Mutating a minibinder against an SMI1-KNR4 cell-wall protein

The site on this SMI1-KNR4 cell-wall protein from Pseudonocardiaceae mixes two kinds of chemistry. Leucines, a methionine, a phenylalanine and a proline offer nonpolar surface, while arginines and a lysine nearby need water or polar partners. A binder has to cover the greasy parts without stranding the charges, across both helices and loops.

Target sequence: MAPRSPAVDVLADIVGWSGSPKWLPDWRITERLLGLSLPDDYKALLSTVPAGKYAGTVRLNAPTRTGYEGDLLALHREVMLSLKDGRKPPYAAFPQLPGLIPWATFDHPMGGELFWLADDGDPNKWPVVARSADGNWEECDVSAVAFLIALVRGKLPSKLLTPKPGAPAYRTSQDLPGAPNNTGR

Starting minibinder, 64 residues: GVSFDEEEIKSLSPIVRDFFVKLFKRISKTDSDAEVIEILNFWAGFLPDPEHREEMLSLVRKAR

The predicted pose of the binder on its target:
């Protein structure tokens, strides 16, 4: 059962979401495979507000356990491929600790990924790390949901990503082709 | 608990050995034997090089 998070209620209100997700992530199986707990706010968010695109730029990944490009662990695999190339990133990739666990991509003004910098402590204190496609890195000492709230309010002090002009605060991904449904497909 | 032959670990490619040792050390503290094997098999699939994936999978099959 996903924990409650008051910040999720705030975000859902800001973006105008009042429905229910068509499917719910299996957090027990996901966390068993990772070997650690994920942040409570992320789990609460995806158990309340379907994965989707925030501020026209940030698309959340969720644990679908499929080849769907919005899958959490599929993104992790792509990140591990990208870090192999012989360049020296400032962070290791999970399952090493401390290490990066990706949870979203972004595409404005250019592409990139959002991560937690995970450690063996309290997951709720993991900071957000951003990487842009041109190789710049930025650490933000906030939770994932706090990051999203700041983004949709236009108050995120990031040099790597900004809200896309004219885009809605949120658009669900659950109706897109290939997205999972109540049968887990 | 689960253990592995030290000579088998030493024979791994350095990338695979580092990946395996760090992961195993962490999860062996907190997870059941069956869960440890499941997690090792799962993460072996994340090694980018197919030969490295097979090295780790082969080692995990030899768990004691």
């Amino acid at each position: 059962m996903a924990p409650r998070s008051p910040a999720v209620d705030v975000l859902a209100d800001i973006v105008g979401w009042s429905g229910s997700p068509k499917w719910l992530p299996d957090w027990r199986i996901t966390e068993r495979l990772l070997g650690l707990s994920l942040p409570d706010d992320y789990k609460a968010l995806l158990s309340t507000v379907p994965a989707g695109k925030y501020a026209g730029t940030v698309r959340l990944n969720a644990p679908t356990r499929t080849g769907y490009e919005g899958d959490l662990l599929a993104l992790h695999r792509e990140v591990m491929l990208s870090l192999k190339d012989g360049r020296k990133p400032p962070y290791a990739a999970f399952p090493q600790l401390p290490g990066l666990i990706p949870w979203a991509t972004f595409d404005h003004p250019m592409g990139g990924e959002l991560f937690w910098l995970a450690d063996d402590g309290d997951p709720n204190k993991w900071p957000v790390v951003a990487r842009s496609a041109d190789g710049n890195w930025e650490e933000c000492d906030v939770s994932a949901v706090a990051f999203l709230i700041a983004l949709v309010r236009g108050k995120l002090p990031s040099k790597l990503l900004t809200p896309k002009p004219g885009a809605p605060a949120y658009r669900t991904s659950q109706d897109l082709p290939g997205a999972p449904n109540n049968t887990g497909r | 608990g689960v253990s592995f032959d030290e000579e088998e670990i030493k024979s791994l490619s350095p990338i695979v050995r580092d990946f395996f040792v760090k992961l195993f050390k962490r999860i062996s503290k907190t997870d059941s034997d069956a869960e440890v094997i499941e997690i090792l098999n799962f993460w072996a699939g994340f090694l980018p090089d197919p030969e490295h994936r097979e090295e780790m999978l082969s080692l995990v099959r030899k768990a004691r």

All structures and outcomes here are computed rather than measured, with each effect taken from a comparison of predicted interfaces.

Step 1. It seems from the prediction that the I39→Q, F46→W variant binds much less strongly than the starting design. In the binder's third helix, F46 originally lies against target H76, R77 and M80, while I39 grazes target R32 and L33. The variant has no reliable pose. The larger indole may fit poorly, though glutamine could share the blame, and the starting design remains the current lead.

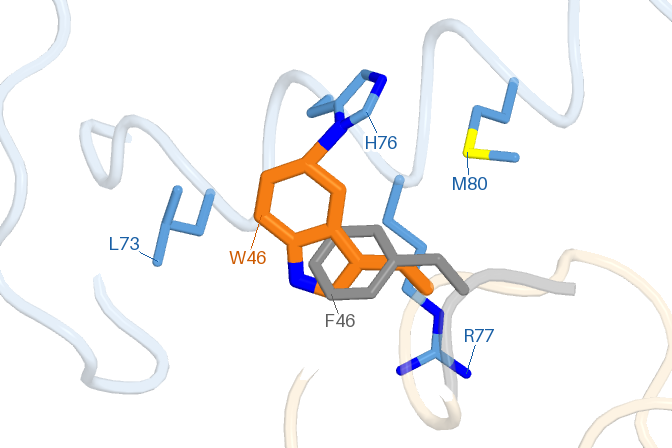
F46→W near target L73, H76, R77 and M80, with the old side chain gray, the new one orange and target residues blue. Throughout, dashed lines are the polar contacts of just the one model drawn; the text goes by what most predictions agree on, which may be fewer bonds.

Step 2. Against the target, the L23→Q variant is predicted to perform worse than the current lead. L23, in the binder's second helix, rests on target P95, and with glutamine the binder cannot be placed with confidence. A polar amide is probably a poor partner for the nonpolar proline ring, and leucine stays.

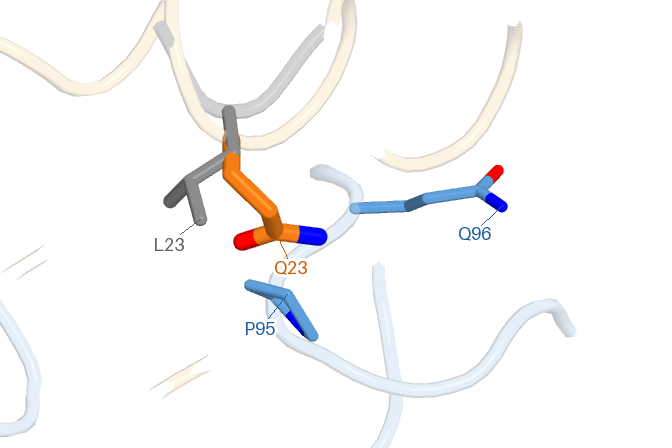
L23→Q near target P95 and Q96, with the variant laid onto the earlier pose.

Step 3. Computed affinity after E38→M stands below that of the current lead. Binder E38, in the third helix, forms a salt bridge with target R32, whereas methionine only brushes target L33. Binder E35 takes up a salt bridge with that arginine, and binder P48 gains a backbone hydrogen bond to target K84 while losing target L81. These shifts apparently fail to make up for the original charge pair, and the mutation is dropped.

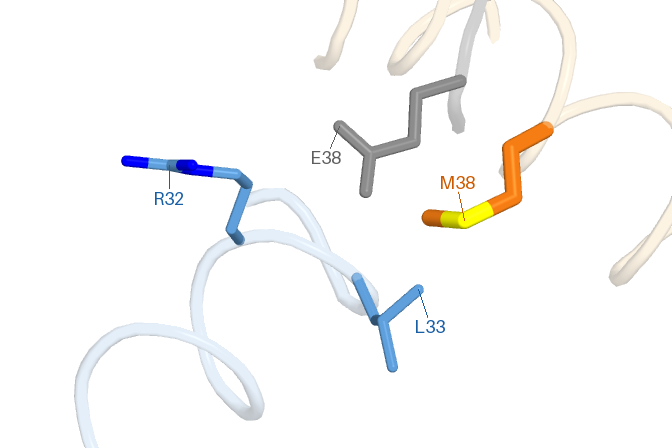
E38→M beside target R32 and L33.

Step 4. In silico, the affinity of the F19→M, E38→L variant declines sharply relative to the current lead. The pair removes a second-helix aromatic ring from target P95 and the carboxylate from target R32, leaving no dependable pose. Losing the charge plausibly hurts, as in step 3, but the cost of methionine cannot be separated out. Neither mutation is kept.

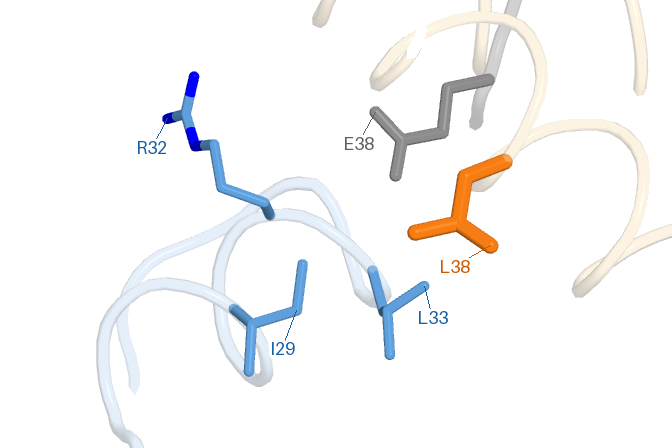
E38→L with target I29, R32 and L33.

Step 5. For binding to the target, R26→N with F42→Y is predicted to be harmful. From the second helix, binder R26 lies along target F94 and L97 and hydrogen-bonds to the P95 backbone. From the third, binder F42 meets target L33 and L73. The variant's placement is uncertain: asparagine may be too short to reach the loop, or the tyrosine hydroxyl may sit badly among leucines. The lead is unchanged.

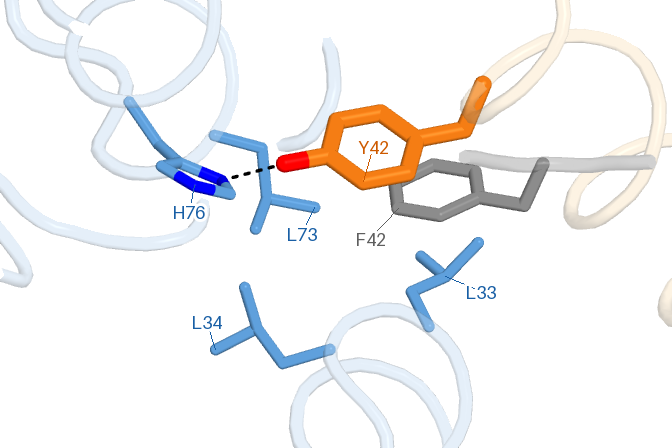
F42→Y among target L33, L34, L73 and H76.

Step 6. The modelled L23→F, R26→G variant seems to bind far less strongly than the current lead and is set aside. Both original residues grip the target loop around P95, and no trustworthy pose emerges without them. Glycine removes the arginine's reach and may loosen the helix, while phenylalanine could crowd the proline.

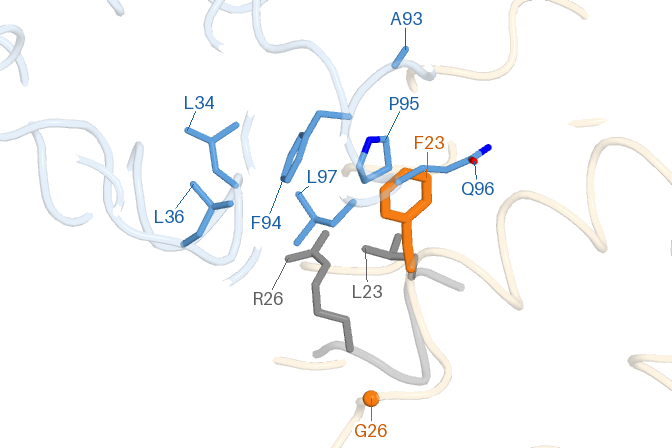
L23→F and R26→G near target F94, P95, Q96 and L97, with the variant laid onto the earlier pose.

Step 7. Against the target, the I39→H, W43→Q variant is expected to perform far worse than the current lead. Binder W43, in the third helix, spans target L34, H76, F94 and P95 and hydrogen-bonds to the L33 backbone, whereas binder I39 makes only glancing contact. The variant has no clear binding mode and is discarded. Loss of the broad indole is the likelier cause, although this pair does not isolate it.

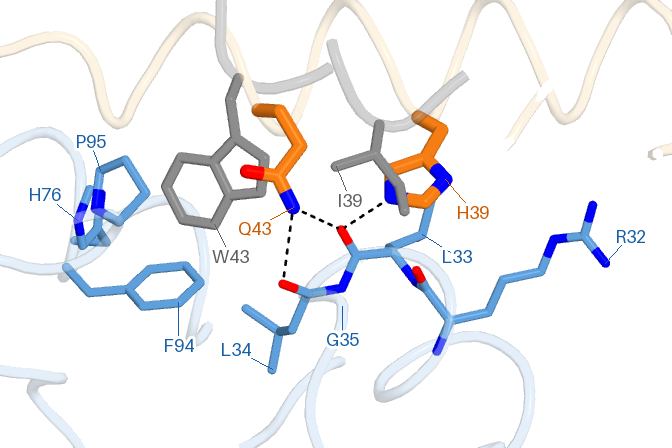
I39→H and W43→Q with target R32, L33, L34, H76, F94 and P95.

Step 8. Predicted affinity after F42→W stands far below that of the current lead. Phenylalanine fits against target L33 and L73, but tryptophan yields no reliable pose. As this is the only change, the position probably has little room for a larger ring. Binder F42 stays.

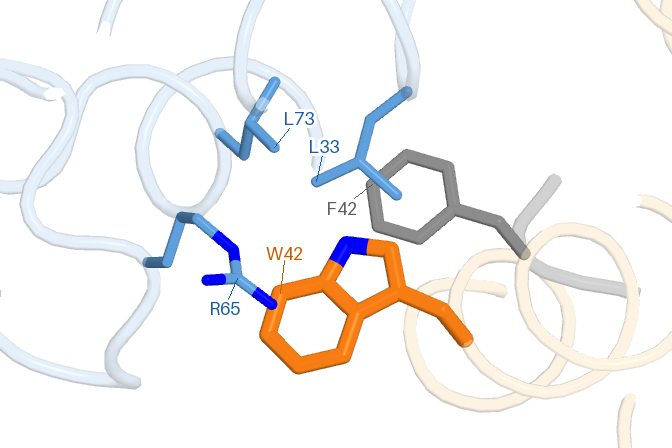
F42→W near target L33, R65 and L73.

Step 9. In silico, the G45→A variant's affinity falls steeply relative to the current lead. Binder G45, late in the third helix, hydrogen-bonds through its backbone to target R77, and with alanine the complex is no longer confidently modelled. Alanine usually favors helices, so the added methyl may instead obstruct a close approach or disturb local packing. Glycine is retained.

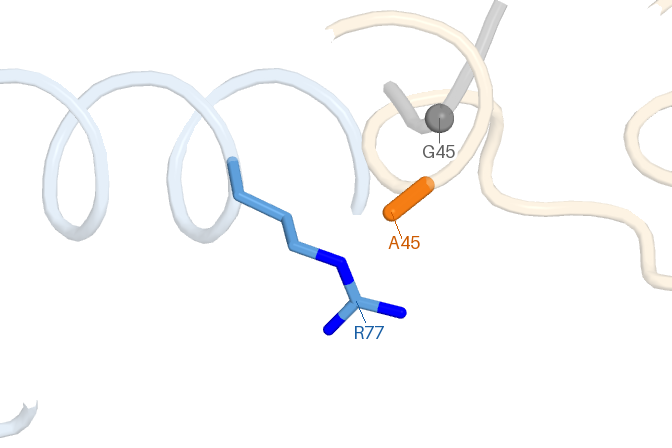
G45→A beside target R77.

Step 10. For predicted binding, I39→L with P48→S is harmful. Binder P48, in the loop after the third helix, sits against target L81 and K84, and binder I39 skims target R32 and L33. The new pose is too uncertain to read. Serine may give up proline's rigidity and nonpolar contact, but leucine could also contribute, and both are dropped.

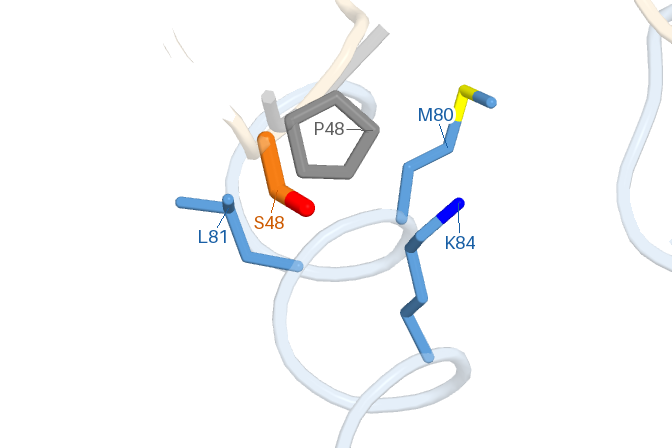
P48→S near target M80, L81 and K84.

Step 11. It seems from the prediction that the F19→Y variant binds more strongly than the current lead. Tyrosine rests on target P95 just as phenylalanine does, while binder P48 loses its contact with target L81. The contacts do not explain the gain, though a hydroxyl might suit a partly exposed ring. This variant becomes the current lead.

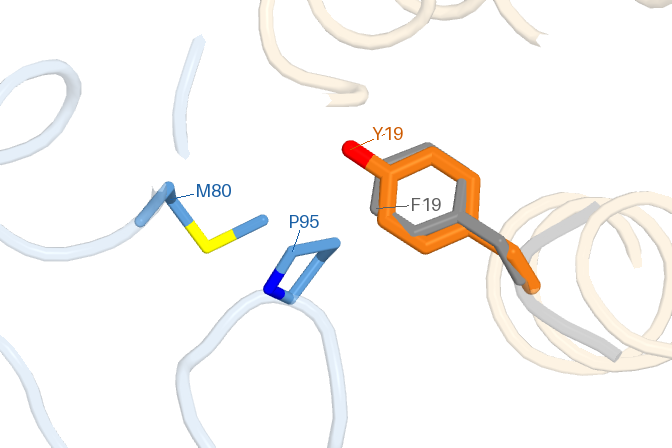
F19→Y with target M80 and P95.

Step 12. Against the target, the I39→R, L57→Y variant is predicted to perform far better than the current lead. Where isoleucine leans on target R32, arginine hydrogen-bonds to that residue's backbone and lies against target G35. Binder position 57, in the fourth helix, has no persistent target contact before or after. Binder F46 gains target L73, and binder P48 recovers target L81. In exchange, binder R26 leaves target F94, binder E35 leaves target R32, and binder W43 loses its hydrogen bond to target L33. A long donor reaching a backbone carbonyl is a plausible source of the gain, but tyrosine may help through the binder's fold. Both mutations enter the current lead.

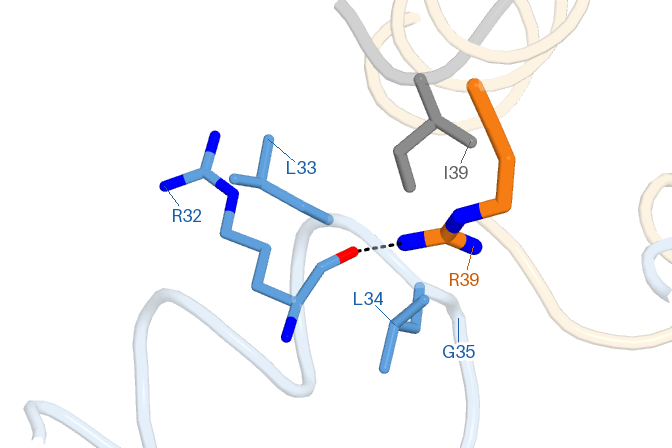
I39→R beside target R32, L33, L34 and G35.

Step 13. Modelled affinity after S28→Y and K29→P stands far below that of the current lead. Neither second-helix position has a steady target contact beforehand. The tyrosine now reaches target R32 and G35, while the proline stays out of the interface. Binder K22, R26 and R39 pick up target Q96, G35 and L33, respectively. However, binder E38 loses its salt bridge, R39 leaves target G35, and W43 leaves target P95. Proline may distort the helix, or tyrosine may intrude around the target arginine, and neither is kept.

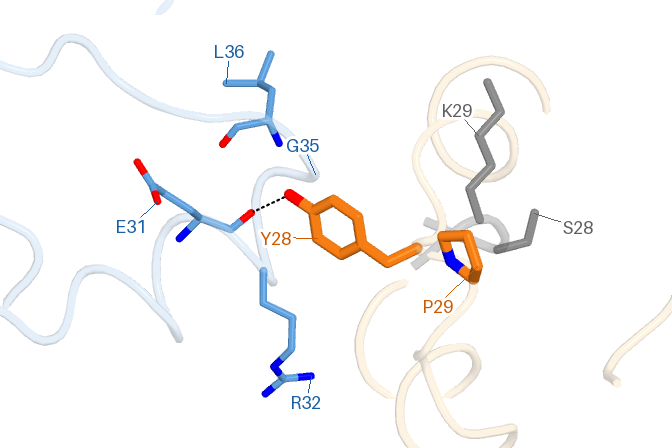
S28→Y and K29→P near target E31, R32, G35 and L36, with the old binder laid onto the new pose.

Step 14. In silico, the affinity of the F42→S, F46→L variant drops sharply relative to the current lead. Serine keeps target L33 but loses L73. Leucine keeps target H76 but trades L73, R77 and M80 for F94 and P95. Binder W43 loses its packing against target L34, H76 and F94, though it gains a hydrogen bond to the L34 backbone. Binder E38 adds packing against target R32, and the binder's G45 backbone bonds to target R77. The smaller side chains appear to rearrange the aromatic cluster at a cost these additions cannot repay, so the lead stands.

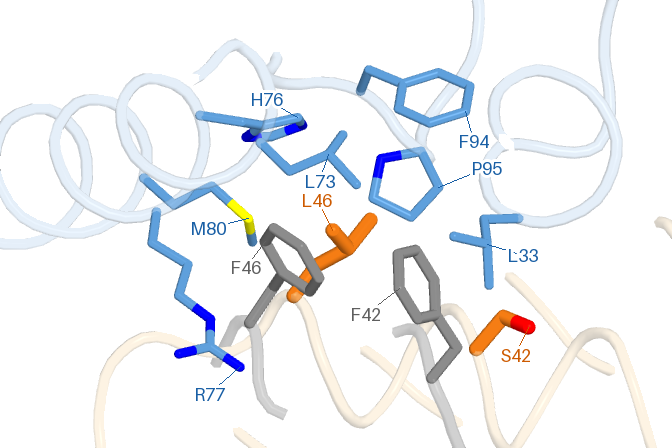
F42→S and F46→L among target L33, L73, H76, R77, M80, F94 and P95.

Step 15. For binding to the target, S3→T with V21→T is predicted to be inconsequential. Binder position 3 lies in a loop and position 21 in the second helix. Neither holds a lasting target contact before or after, which probably explains the level result. The mutations are not carried forward.

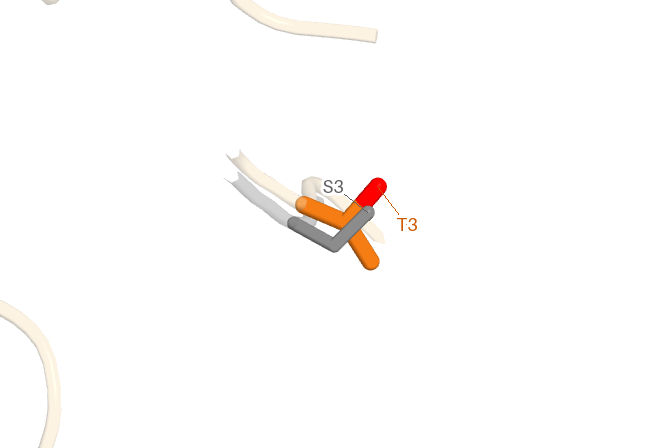
S3→T, with no target residue close enough to be drawn.

The best design is the lead from step 12, carrying F19→Y, I39→R and L57→Y. It has a confidently modelled interface and is predicted to bind far better than the start.

Final sequence: GVSFDEEEIKSLSPIVRDYFVKLFKRISKTDSDAEVIERLNFWAGFLPDPEHREEMYSLVRKAR

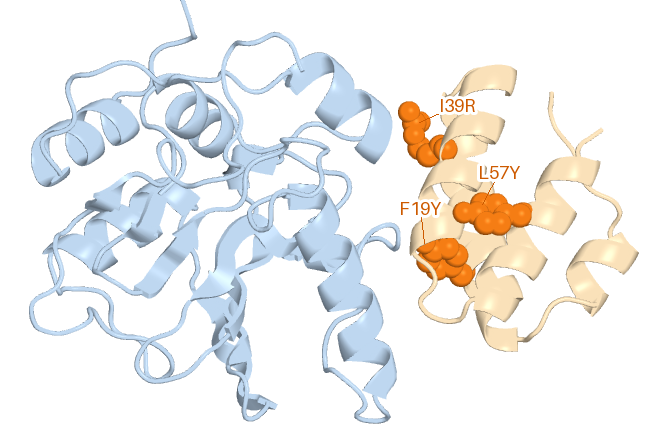
The whole final complex, with the target pale blue, the binder pale orange and the side chains that differ from the start as orange spheres.

The predictions favor an aromatic core on the binder's third helix: F42 against target L33 and L73, W43 across target L34, H76, F94 and P95, and F46 against target L73, H76, R77 and M80. Beside it, target R32 is engaged through its side chain by an acidic binder E38 and through its backbone by the long donor R39, whose benefit is seen only together with Y57. The target loop around P95 suits the binder's aromatic Y19, nonpolar L23 and far-reaching R26, while binder P48 covers target M80, L81 and K84.

On the binder, single mutations argue against a polar amide at 23, loss of the charge at 38, a larger ring at 42 and even a methyl group at 45. Paired mutations suggest, less directly, avoiding smaller residues in the aromatic core, a shorter side chain at 26 and proline within the second helix.